Target, the CRISPR-associated endoribonuclease Cas2 from Arcticibacterium luteifluviistationis (possibly one domain of it): MIYMVLYDITNNSIRKRIANRLIAEGYERLQLSVYLGNKNLKNDKKLWPVFCQWIEKDNGKMAIMKLPPTVVQNIHLEGEQMIDFEYLLGQKFCMFV
Starting binder, an 80-residue miniprotein: SELLEILREAVEEAYRLDSEAAVKAMKILFKAYLGVITTKEEKKEFKKIVNYFFSEEGKKFKDDYKKAREEIEELIKEKQ

Predicted structure:
Amino acid sequence: MIYMVLYDITNNSIRKRIANRLIAEGYERLQLSVYLGNKNLKNDKKLWPVFCQWIEKDNGKMAIMKLPPTVVQNIHLEGEQMIDFEYLLGQKFCMFV
Amino acid sequence: SELLEILREAVEEAYRLDSEAAVKAMKILFKAYLGVITTKEEKKEFKKIVNYFFSEEGKKFKDDYKKAREEIEELIKEKQ
């Protein structure tokens, strides 16, 4: 199952902190403040309270939305940015050259 | 359909944000769903969900919501 995370945060420092942590957790950026991942952030009992605190501090909002894999594979992005759907769907193995 | 129930849940989450990010994200998601739904009943329900999300009433990003709604409505017409 794939999850889209989107947030509305005005504080630059908090917004960057959220983005950096999502990337560290293996999320792929679709665009500013919009990420895709294969983990439900709300199920992370250590990380989710931290995100909630950051959002509340700036009086911001965050949405986490479940996406069917068939819909995710049909996502079309403008430009040359690419999502690693094989990694996101758990189909990618670590490859050695 | 289970597909559209998942979409409805996503729309309820995103509806609360009233933000440029929500408009952009949901436009991408609606385009992706439109390419997957197949039946007349699904298309009818999809249109209702789109209209609900892009409701302009009370939105501070009103013009962004209107433009995105018009774009998705055109794509729906092209798929009929």

Cas2 proteins are best known for helping Cas1 add new spacers to CRISPR arrays. The binder covered a largely greasy surface on the target, made of strand residues such as Leu6, Ala63, Met65 and Leu67, the helix residues Val71 and Asn74, and the nearby loop residues Pro68 and Ile75. Polar and charged groups, among them Asp8, Gln31, Lys61 and Lys66, lay around and between them.

The binder met this surface with its first two helices. From helix 1, Leu3 and Ile6 reached Pro68, Ala10 and Glu13 lay on Met65, and Leu17 sat among Leu6, Tyr7, Lys61 and Ala63. From helix 2, Ala25 touched Val34, Leu29 touched Leu67, and Ala32, Tyr33 and Val36 lined the target's helix.

The structures and the binding outcomes below are all model predictions, and experiments could disagree with them. Each round tested one substitution on the reference, the best design so far.

### Round 1: Leu17Glu

Leu17Glu against the target: predicted unfavorable. The reference stayed as it was. Leu17, near the end of the binder's helix 1, had packed against the target's Leu6, Tyr7, Lys61 and Ala63. Glu17 kept only Leu6 and Lys61, and its backbone took over the hydrogen bond to Lys61 that the backbone of Arg16 had made. A likely reason is that a charged side chain suited this mostly greasy pocket poorly, even with a lysine beside it.

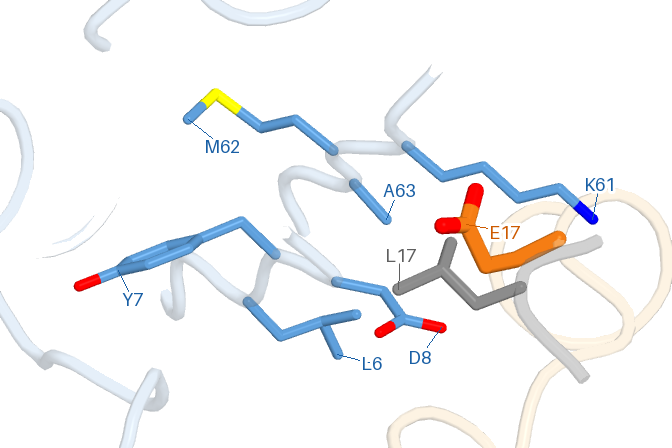
Leu17Glu in close-up, with the old side chain in gray, the new one in orange, and target residues including Leu6, Tyr7, Lys61 and Ala63 in blue. Each close-up shows one of several predicted models, with close polar atoms joined by dashes; only those that persist from model to model count as bonds in the text.

### Round 2: Tyr33Phe

With the Tyr33Phe substitution, the binder was predicted to form its complex about as readily as before, so the reference was kept. Tyr33, on helix 2, had lain against the target's Pro68 and Val71. Phe33 stayed on Val71 but exchanged Pro68 for Leu67. Elsewhere, Leu3 lost Pro68 and Ile6 lost Lys66, while Leu17 gained Asp8 and Ala25 gained Leu6. The substitution removed only a hydroxyl, and the aromatic ring that remained probably preserved most of the packing.

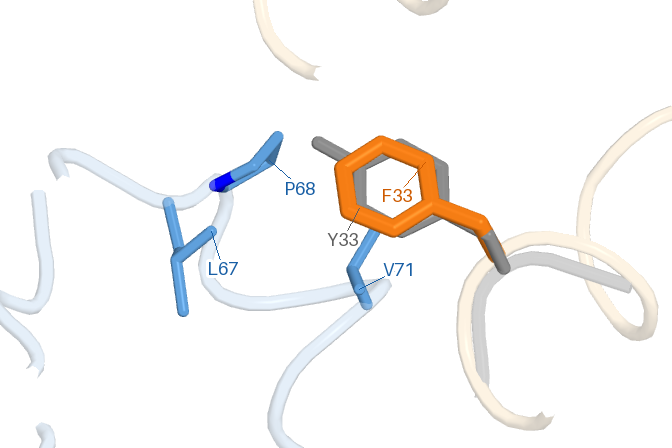
Tyr33Phe in close-up, beside the target's Leu67, Pro68 and Val71.

### Round 3: Glu9Pro

With Glu9Pro, predicted binding came out about equal to that of the reference, which did not change. Glu9, in the middle of helix 1, had come only lightly near the target's Lys66, and Pro9 made no lasting contact at all. Around it, Glu13 lost Met65, Leu17 exchanged Tyr7 for Met62, and Ala25 gained Leu6. Proline usually disturbs a helix, yet no penalty was predicted, perhaps because the glutamate had contributed little here.

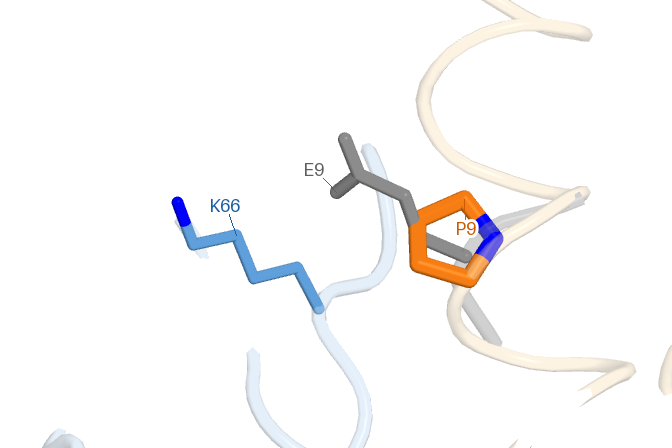
Glu9Pro in close-up, near the target's Lys66.

### Round 4: Ala21Tyr

Ala21Tyr against the target: no appreciable effect predicted. The reference was retained. Ala21, near the start of helix 2, had only grazed the target's Tyr7, Ser33 and Val34. Tyr21 packed on Asp8, Leu32 and Ser33, and Ser19 gained a hydrogen bond to Asp8. In exchange, Glu13 lost Met65, the backbone of Arg16 lost its hydrogen bond to Lys61, and Leu17 gave up Tyr7 for Met62. The large ring's new contacts may simply have been offset by these losses.

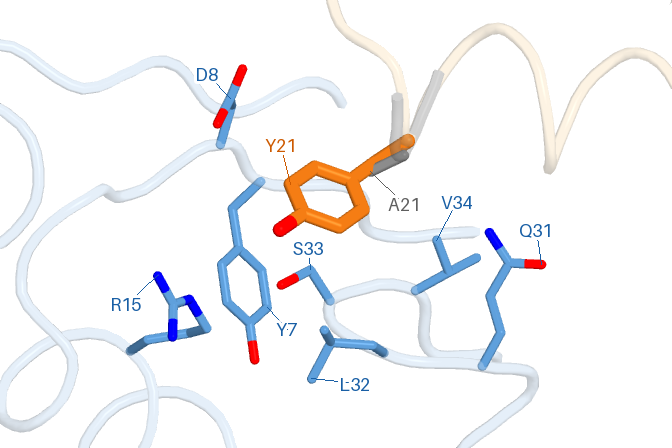
Ala21Tyr in close-up, with target residues including Asp8, Leu32 and Ser33.

### Round 5: Ala32Phe

With the Ala32Phe substitution, the complex was predicted to form far less readily, and the reference stood. Ala32, on helix 2, had packed on the target's Val71 and Ile75, while its backbone hydrogen-bonded to Asn74. Phe32 touched more greasy residues, namely Leu67, Val71, Ile75 and Leu77, but the bond to Asn74 was gone. Glu13 also exchanged its packing on Met65 for a salt bridge with Lys42. The likeliest problem was size, with a bulky ring forced into a place that had held a methyl group.

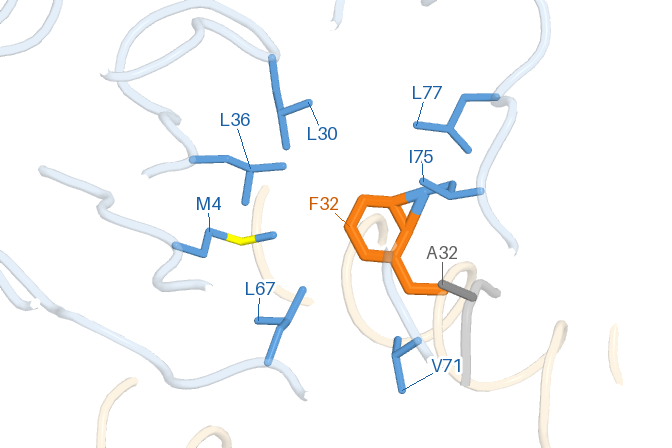
Ala32Phe in close-up, with target residues including Leu67, Val71, Ile75 and Leu77.

### Round 6: Ala32Val

With Ala32Val, binding was predicted to be weaker than for the reference, which was left in place. Val32 kept the target's Val71 and Ile75 and added packing on Asn74 and Glu78, but the backbone hydrogen bond to Asn74 was again missing. Val36, one helical turn further on, lost its contact with Val71. Valine is much smaller than phenylalanine, so even modest extra bulk appeared to be unwelcome at this position.

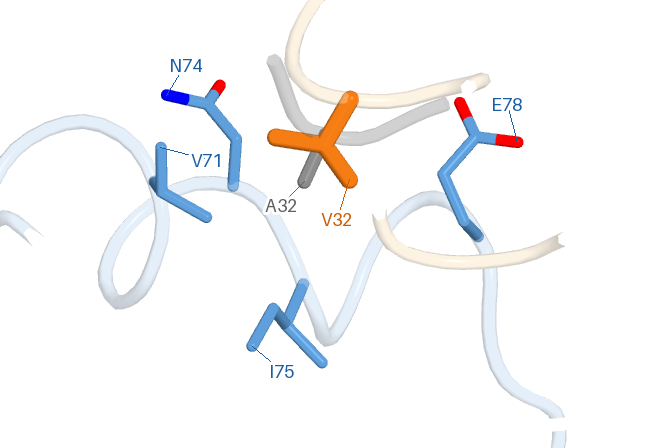
Ala32Val in close-up, beside the target's Val71, Asn74, Ile75 and Glu78.

### Round 7: Ser19Arg

Ser19Arg against the target: predicted strongly unfavorable. The reference remained. Ser19 sat in the loop between helices 1 and 2 and packed on the target's Asp8. An arginine might have been expected to pair with that aspartate, but the model found no dependable placement for the variant, so there are no new contacts to interpret. One possibility is that the long side chain had too little room in this close-packed turn.

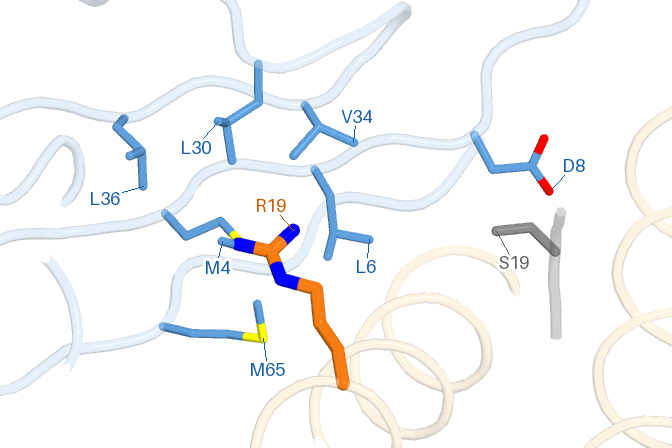
Ser19Arg laid onto the earlier design's pose, near target residues including Leu6, Asp8 and Val34.

### Round 8: Ala25His

With the Ala25His substitution, the complex was predicted to form more readily, and this design became the new reference. Ala25, on helix 2, had touched only the target's Val34. His25 packed on Met4, Leu30 and Val34 and hydrogen-bonded to Gln31. On helix 1, Glu13 left Met65, packed on Ala63, formed a salt bridge with Lys42, and hydrogen-bonded through its side chain to the backbone of Ile64. Leu17 lost Tyr7, and Ser19 lost Asp8. Histidine probably suited this spot because it offers both a flat ring for greasy neighbors and a polar group for the glutamine.

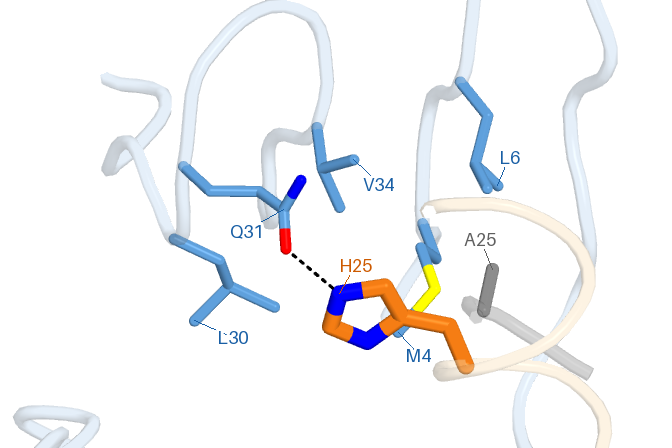
Ala25His in close-up, with target residues including Met4, Leu30, Gln31 and Val34.

### Round 9: Leu17Ile

With Leu17Ile, binding was predicted to be weaker than for the reference, which still carried Leu17. In that design Leu17 packed on the target's Leu6, Lys61 and Ala63. Ile17 kept all three and added Met62. Nearby, His25 exchanged Met4 for Leu6 and Met26 lost Met65, although Leu29 gained Met4 and Ile75. Isoleucine is as greasy as leucine but branches closer to the backbone, so side-chain shape, and not only polarity, seemed to matter here.

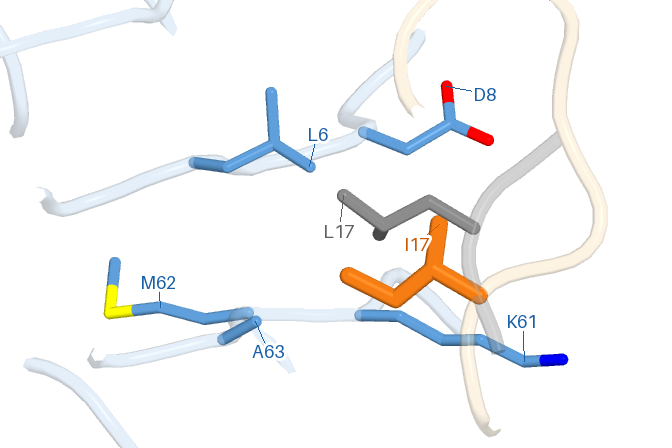
Leu17Ile in close-up, with target residues including Leu6, Lys61, Met62 and Ala63.

### Round 10: Glu13His

Glu13His against the target: predicted strongly unfavorable. The reference was unchanged. Glu13, on helix 1, had held the target's Lys42 in a salt bridge, packed on Ala63 and Ile64, and hydrogen-bonded through its side chain to the backbone of Ile64. His13 only skimmed Ala63, Ile64 and Met65, and His25 exchanged Met4 for Leu6. The loss of a negative charge facing a lysine is the most direct explanation.

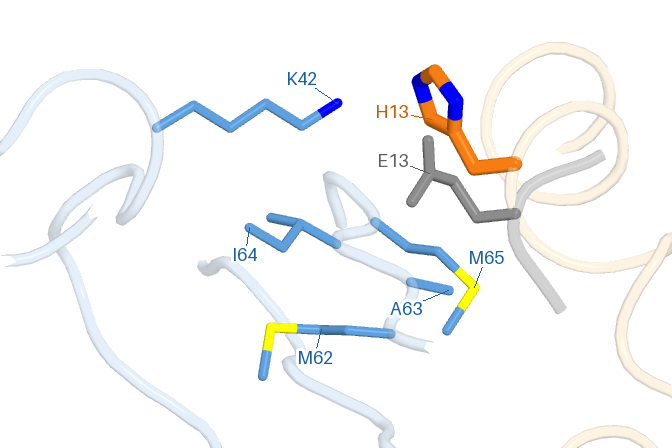
Glu13His in close-up, with target residues including Lys42, Ala63, Ile64 and Met65.

### Round 11: Tyr33Phe

With the Tyr33Phe substitution, now made on the reference carrying His25, the complex was predicted to form less readily, and the reference was kept. Phe33 held on to the target's Pro68 and Val71 and added Leu67. The losses lay elsewhere: Leu3 left Pro68, Met26 left Met65, and His25 exchanged Met4 for Leu6. The same substitution had made little predicted difference in round 2, so its effect seemed to depend on the surrounding design. The contacts do not show why.

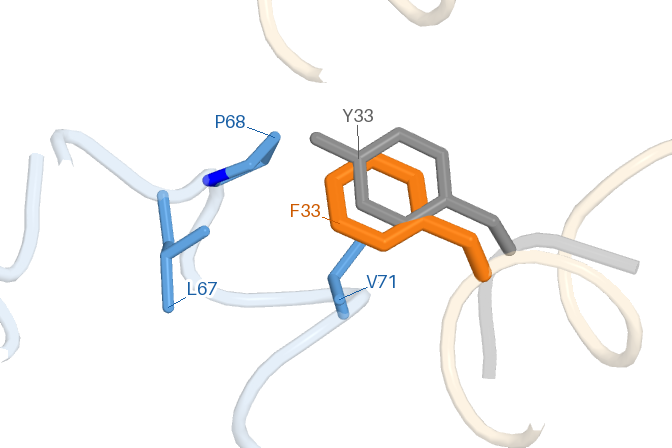
Tyr33Phe in close-up on the design carrying His25, beside the target's Leu67, Pro68 and Val71.

### Round 12: Ile6Asp

With Ile6Asp, predicted binding came out about equal to that of the reference, which was not replaced. Ile6, on helix 1, had packed on the target's Lys66 and Pro68. Asp6 stayed on Pro68 and formed a salt bridge with Lys66. Further along, Arg16 packed on Lys61, Leu17 gained Asp8, and the backbone of Asp18 hydrogen-bonded to Asp8. The new charge pair with the lysine may have made up for the greasy surface that was lost.

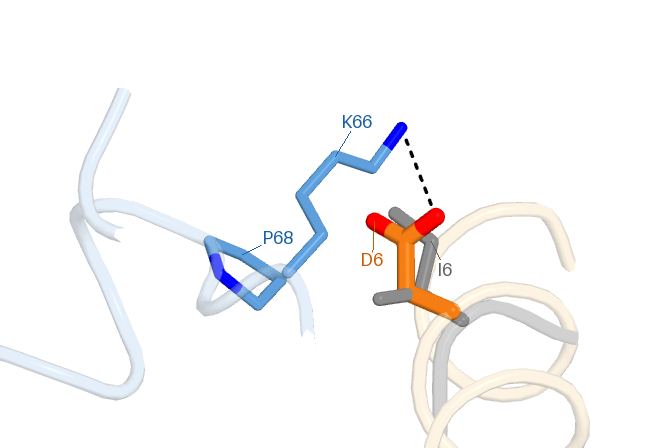
Ile6Asp in close-up, beside the target's Lys66 and Pro68.

### Round 13: Ala21Met

Ala21Met against the target: no appreciable effect predicted. The reference carried on. Ala21 had only brushed the target's Leu6, Gln31 and Val34, whereas Met21 packed on Leu6 and Tyr7. Val36 gained Thr70, but Glu13 lost Ala63, the backbone of Arg16 lost its bond to Lys61, and His25 exchanged Met4 for Leu6. Asp18 also came close to Asp8, which carries the same charge. As with Tyr21, the added packing was perhaps cancelled by losses nearby.

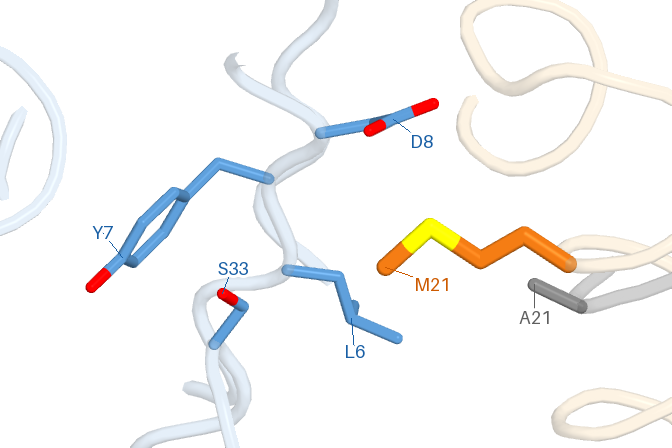
Ala21Met in close-up, the old binder laid onto the new pose, with target residues including Leu6 and Tyr7.

### Round 14: Ile6Glu

With the Ile6Glu substitution, the complex was predicted to form less readily, so the reference stayed. Glu6 packed on the target's Lys66 and Pro68, just as Ile6 had, but no salt bridge with Lys66 appeared. Arg16 packed on Lys61 but lost its backbone hydrogen bond there, Leu17 lost Ala63, and His25 lost Met4, while Val36 gained Val71. Glutamate is one carbon longer than aspartate, and here it seemingly gave up greasy surface without gaining the charge pair.

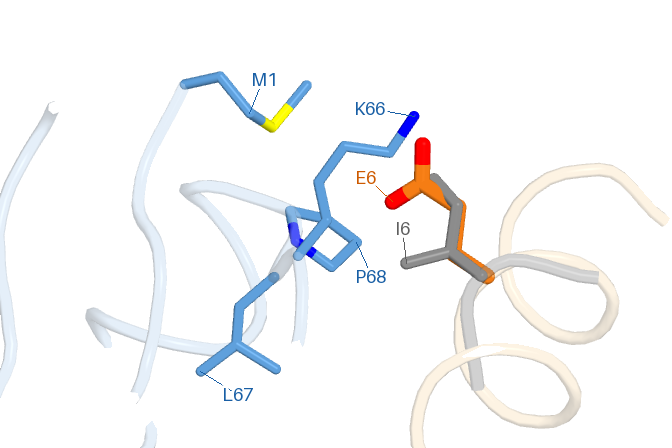
Ile6Glu in close-up, with target residues including Lys66 and Pro68.

### Round 15: Ala21Thr

With Ala21Thr, predicted binding was about equal to that of the reference, which again stood. Thr21 came only lightly near the target's Asp8. Asp18 formed a salt bridge with Lys61 while also lying close to the like-charged Asp8. Glu13 lost Ala63, Leu17 lost Lys61, and the backbone of Arg16 lost its bond to Lys61. Threonine is small, and a position with so little contact probably had little to lose.

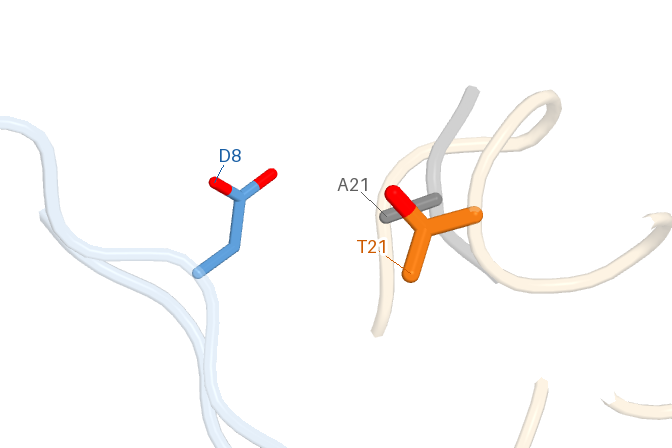
Ala21Thr in close-up, the old binder laid onto the new pose, near the target's Asp8.

### Round 16: Tyr33Arg

Tyr33Arg against the target: predicted strongly unfavorable. The reference held. Tyr33 had packed on the target's Pro68 and Val71, and with arginine in its place the model gave no trustworthy arrangement of the complex, so any new contacts are unknown. A plausible reason is that a charged, flexible chain was a poor substitute for an aromatic ring against two greasy residues.

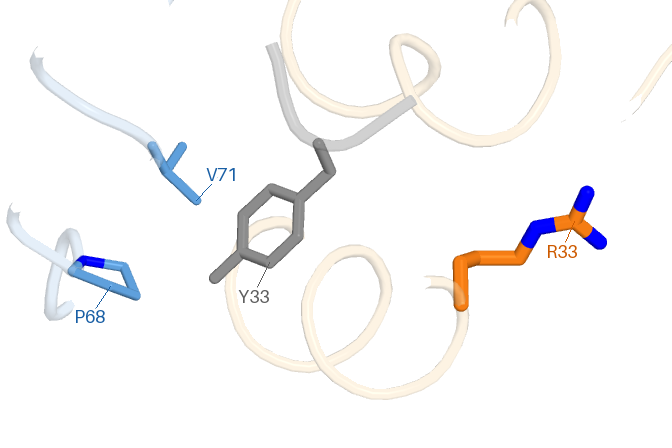
Tyr33Arg laid onto the earlier design's pose, beside the target's Pro68 and Val71.

### Round 17: Tyr65Arg

With the Tyr65Arg substitution, the complex was predicted to form more readily, and this design became the new reference, keeping His25 as well. Residue 65 lies on helix 4 of the binder, away from the interface. Neither Tyr65 nor Arg65 made a lasting contact with the target, so the contacts do not explain the gain.

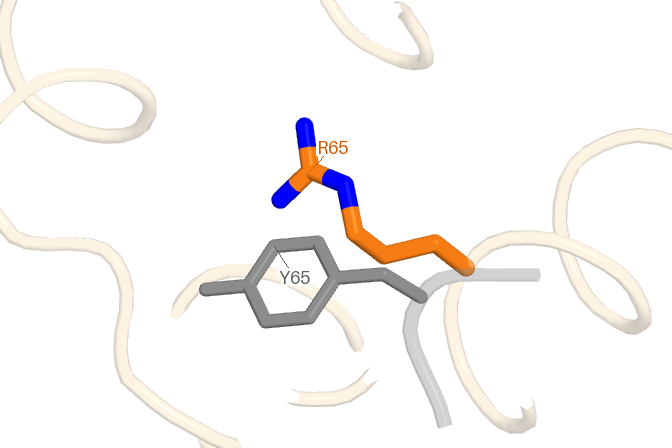
Tyr65Arg in close-up, with no target residue near enough to be drawn.

### Round 18: Lys27Arg

With Lys27Arg, predicted binding was about equal to that of the reference, which was kept. Lys27, on helix 2, had no lasting contact with the target, and Arg27 came only marginally near Glu80. Both side chains are long and positively charged, so a small effect is unsurprising.

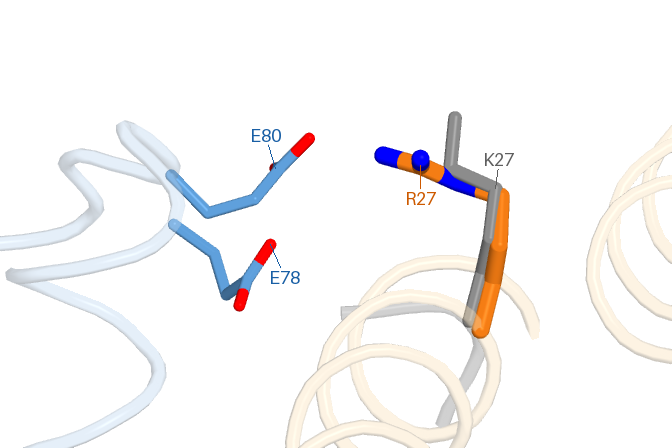
Lys27Arg in close-up, near the target's Glu78 and Glu80.

### The final design

The best design overall was the one from round 17, which differs from the start by Ala25His and Tyr65Arg and is predicted to bind better than it.

Final binder: SELLEILREAVEEAYRLDSEAAVKHMKILFKAYLGVITTKEEKKEFKKIVNYFFSEEGKKFKDDRKKAREEIEELIKEKQ

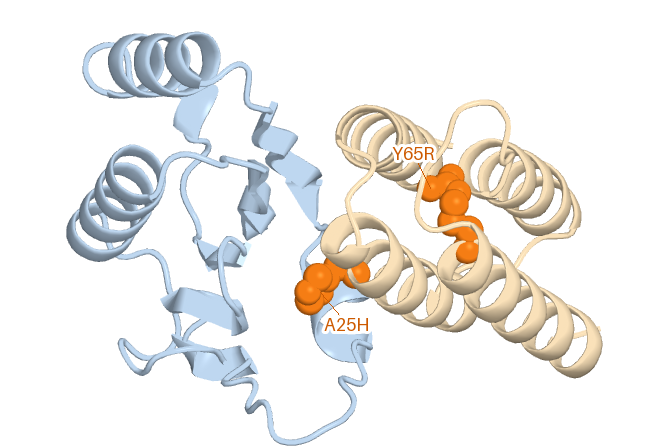
The whole final complex, with the target in pale blue, the binder in pale orange, and the side chains that differ from the start as orange spheres.

### What this target wants from a binder

The predictions favor a two-helix face that is greasy at its center and carries well-placed polar groups. Position 17 should stay leucine, since both a charged and a differently branched replacement were predicted to be worse beside Leu6, Lys61 and Ala63. Position 32 should stay small, because valine and, far more so, phenylalanine were unfavorable next to Val71 and Asn74. Position 33 calls for an aromatic side chain against Pro68 and Val71. Tyrosine is the safer choice, as phenylalanine was neutral in one design and worse in another, and arginine should be avoided.

Among the polar positions, 25 favors histidine, which can pack on Met4, Leu30 and Val34 while bonding to Gln31. Position 13 favors glutamate, facing Lys42, although histidine was the only alternative tried. Position 6 accepts isoleucine or, with a salt bridge to Lys66, aspartate, but glutamate was worse. In the loop, arginine at position 19 is best avoided.

Position 21 tolerated tyrosine, methionine and threonine without predicted gain, and single changes at 9 and 27 also mattered little. Arginine at position 65 was predicted to help for reasons the contacts do not reveal, so it is better treated as a lead to test than as a rule.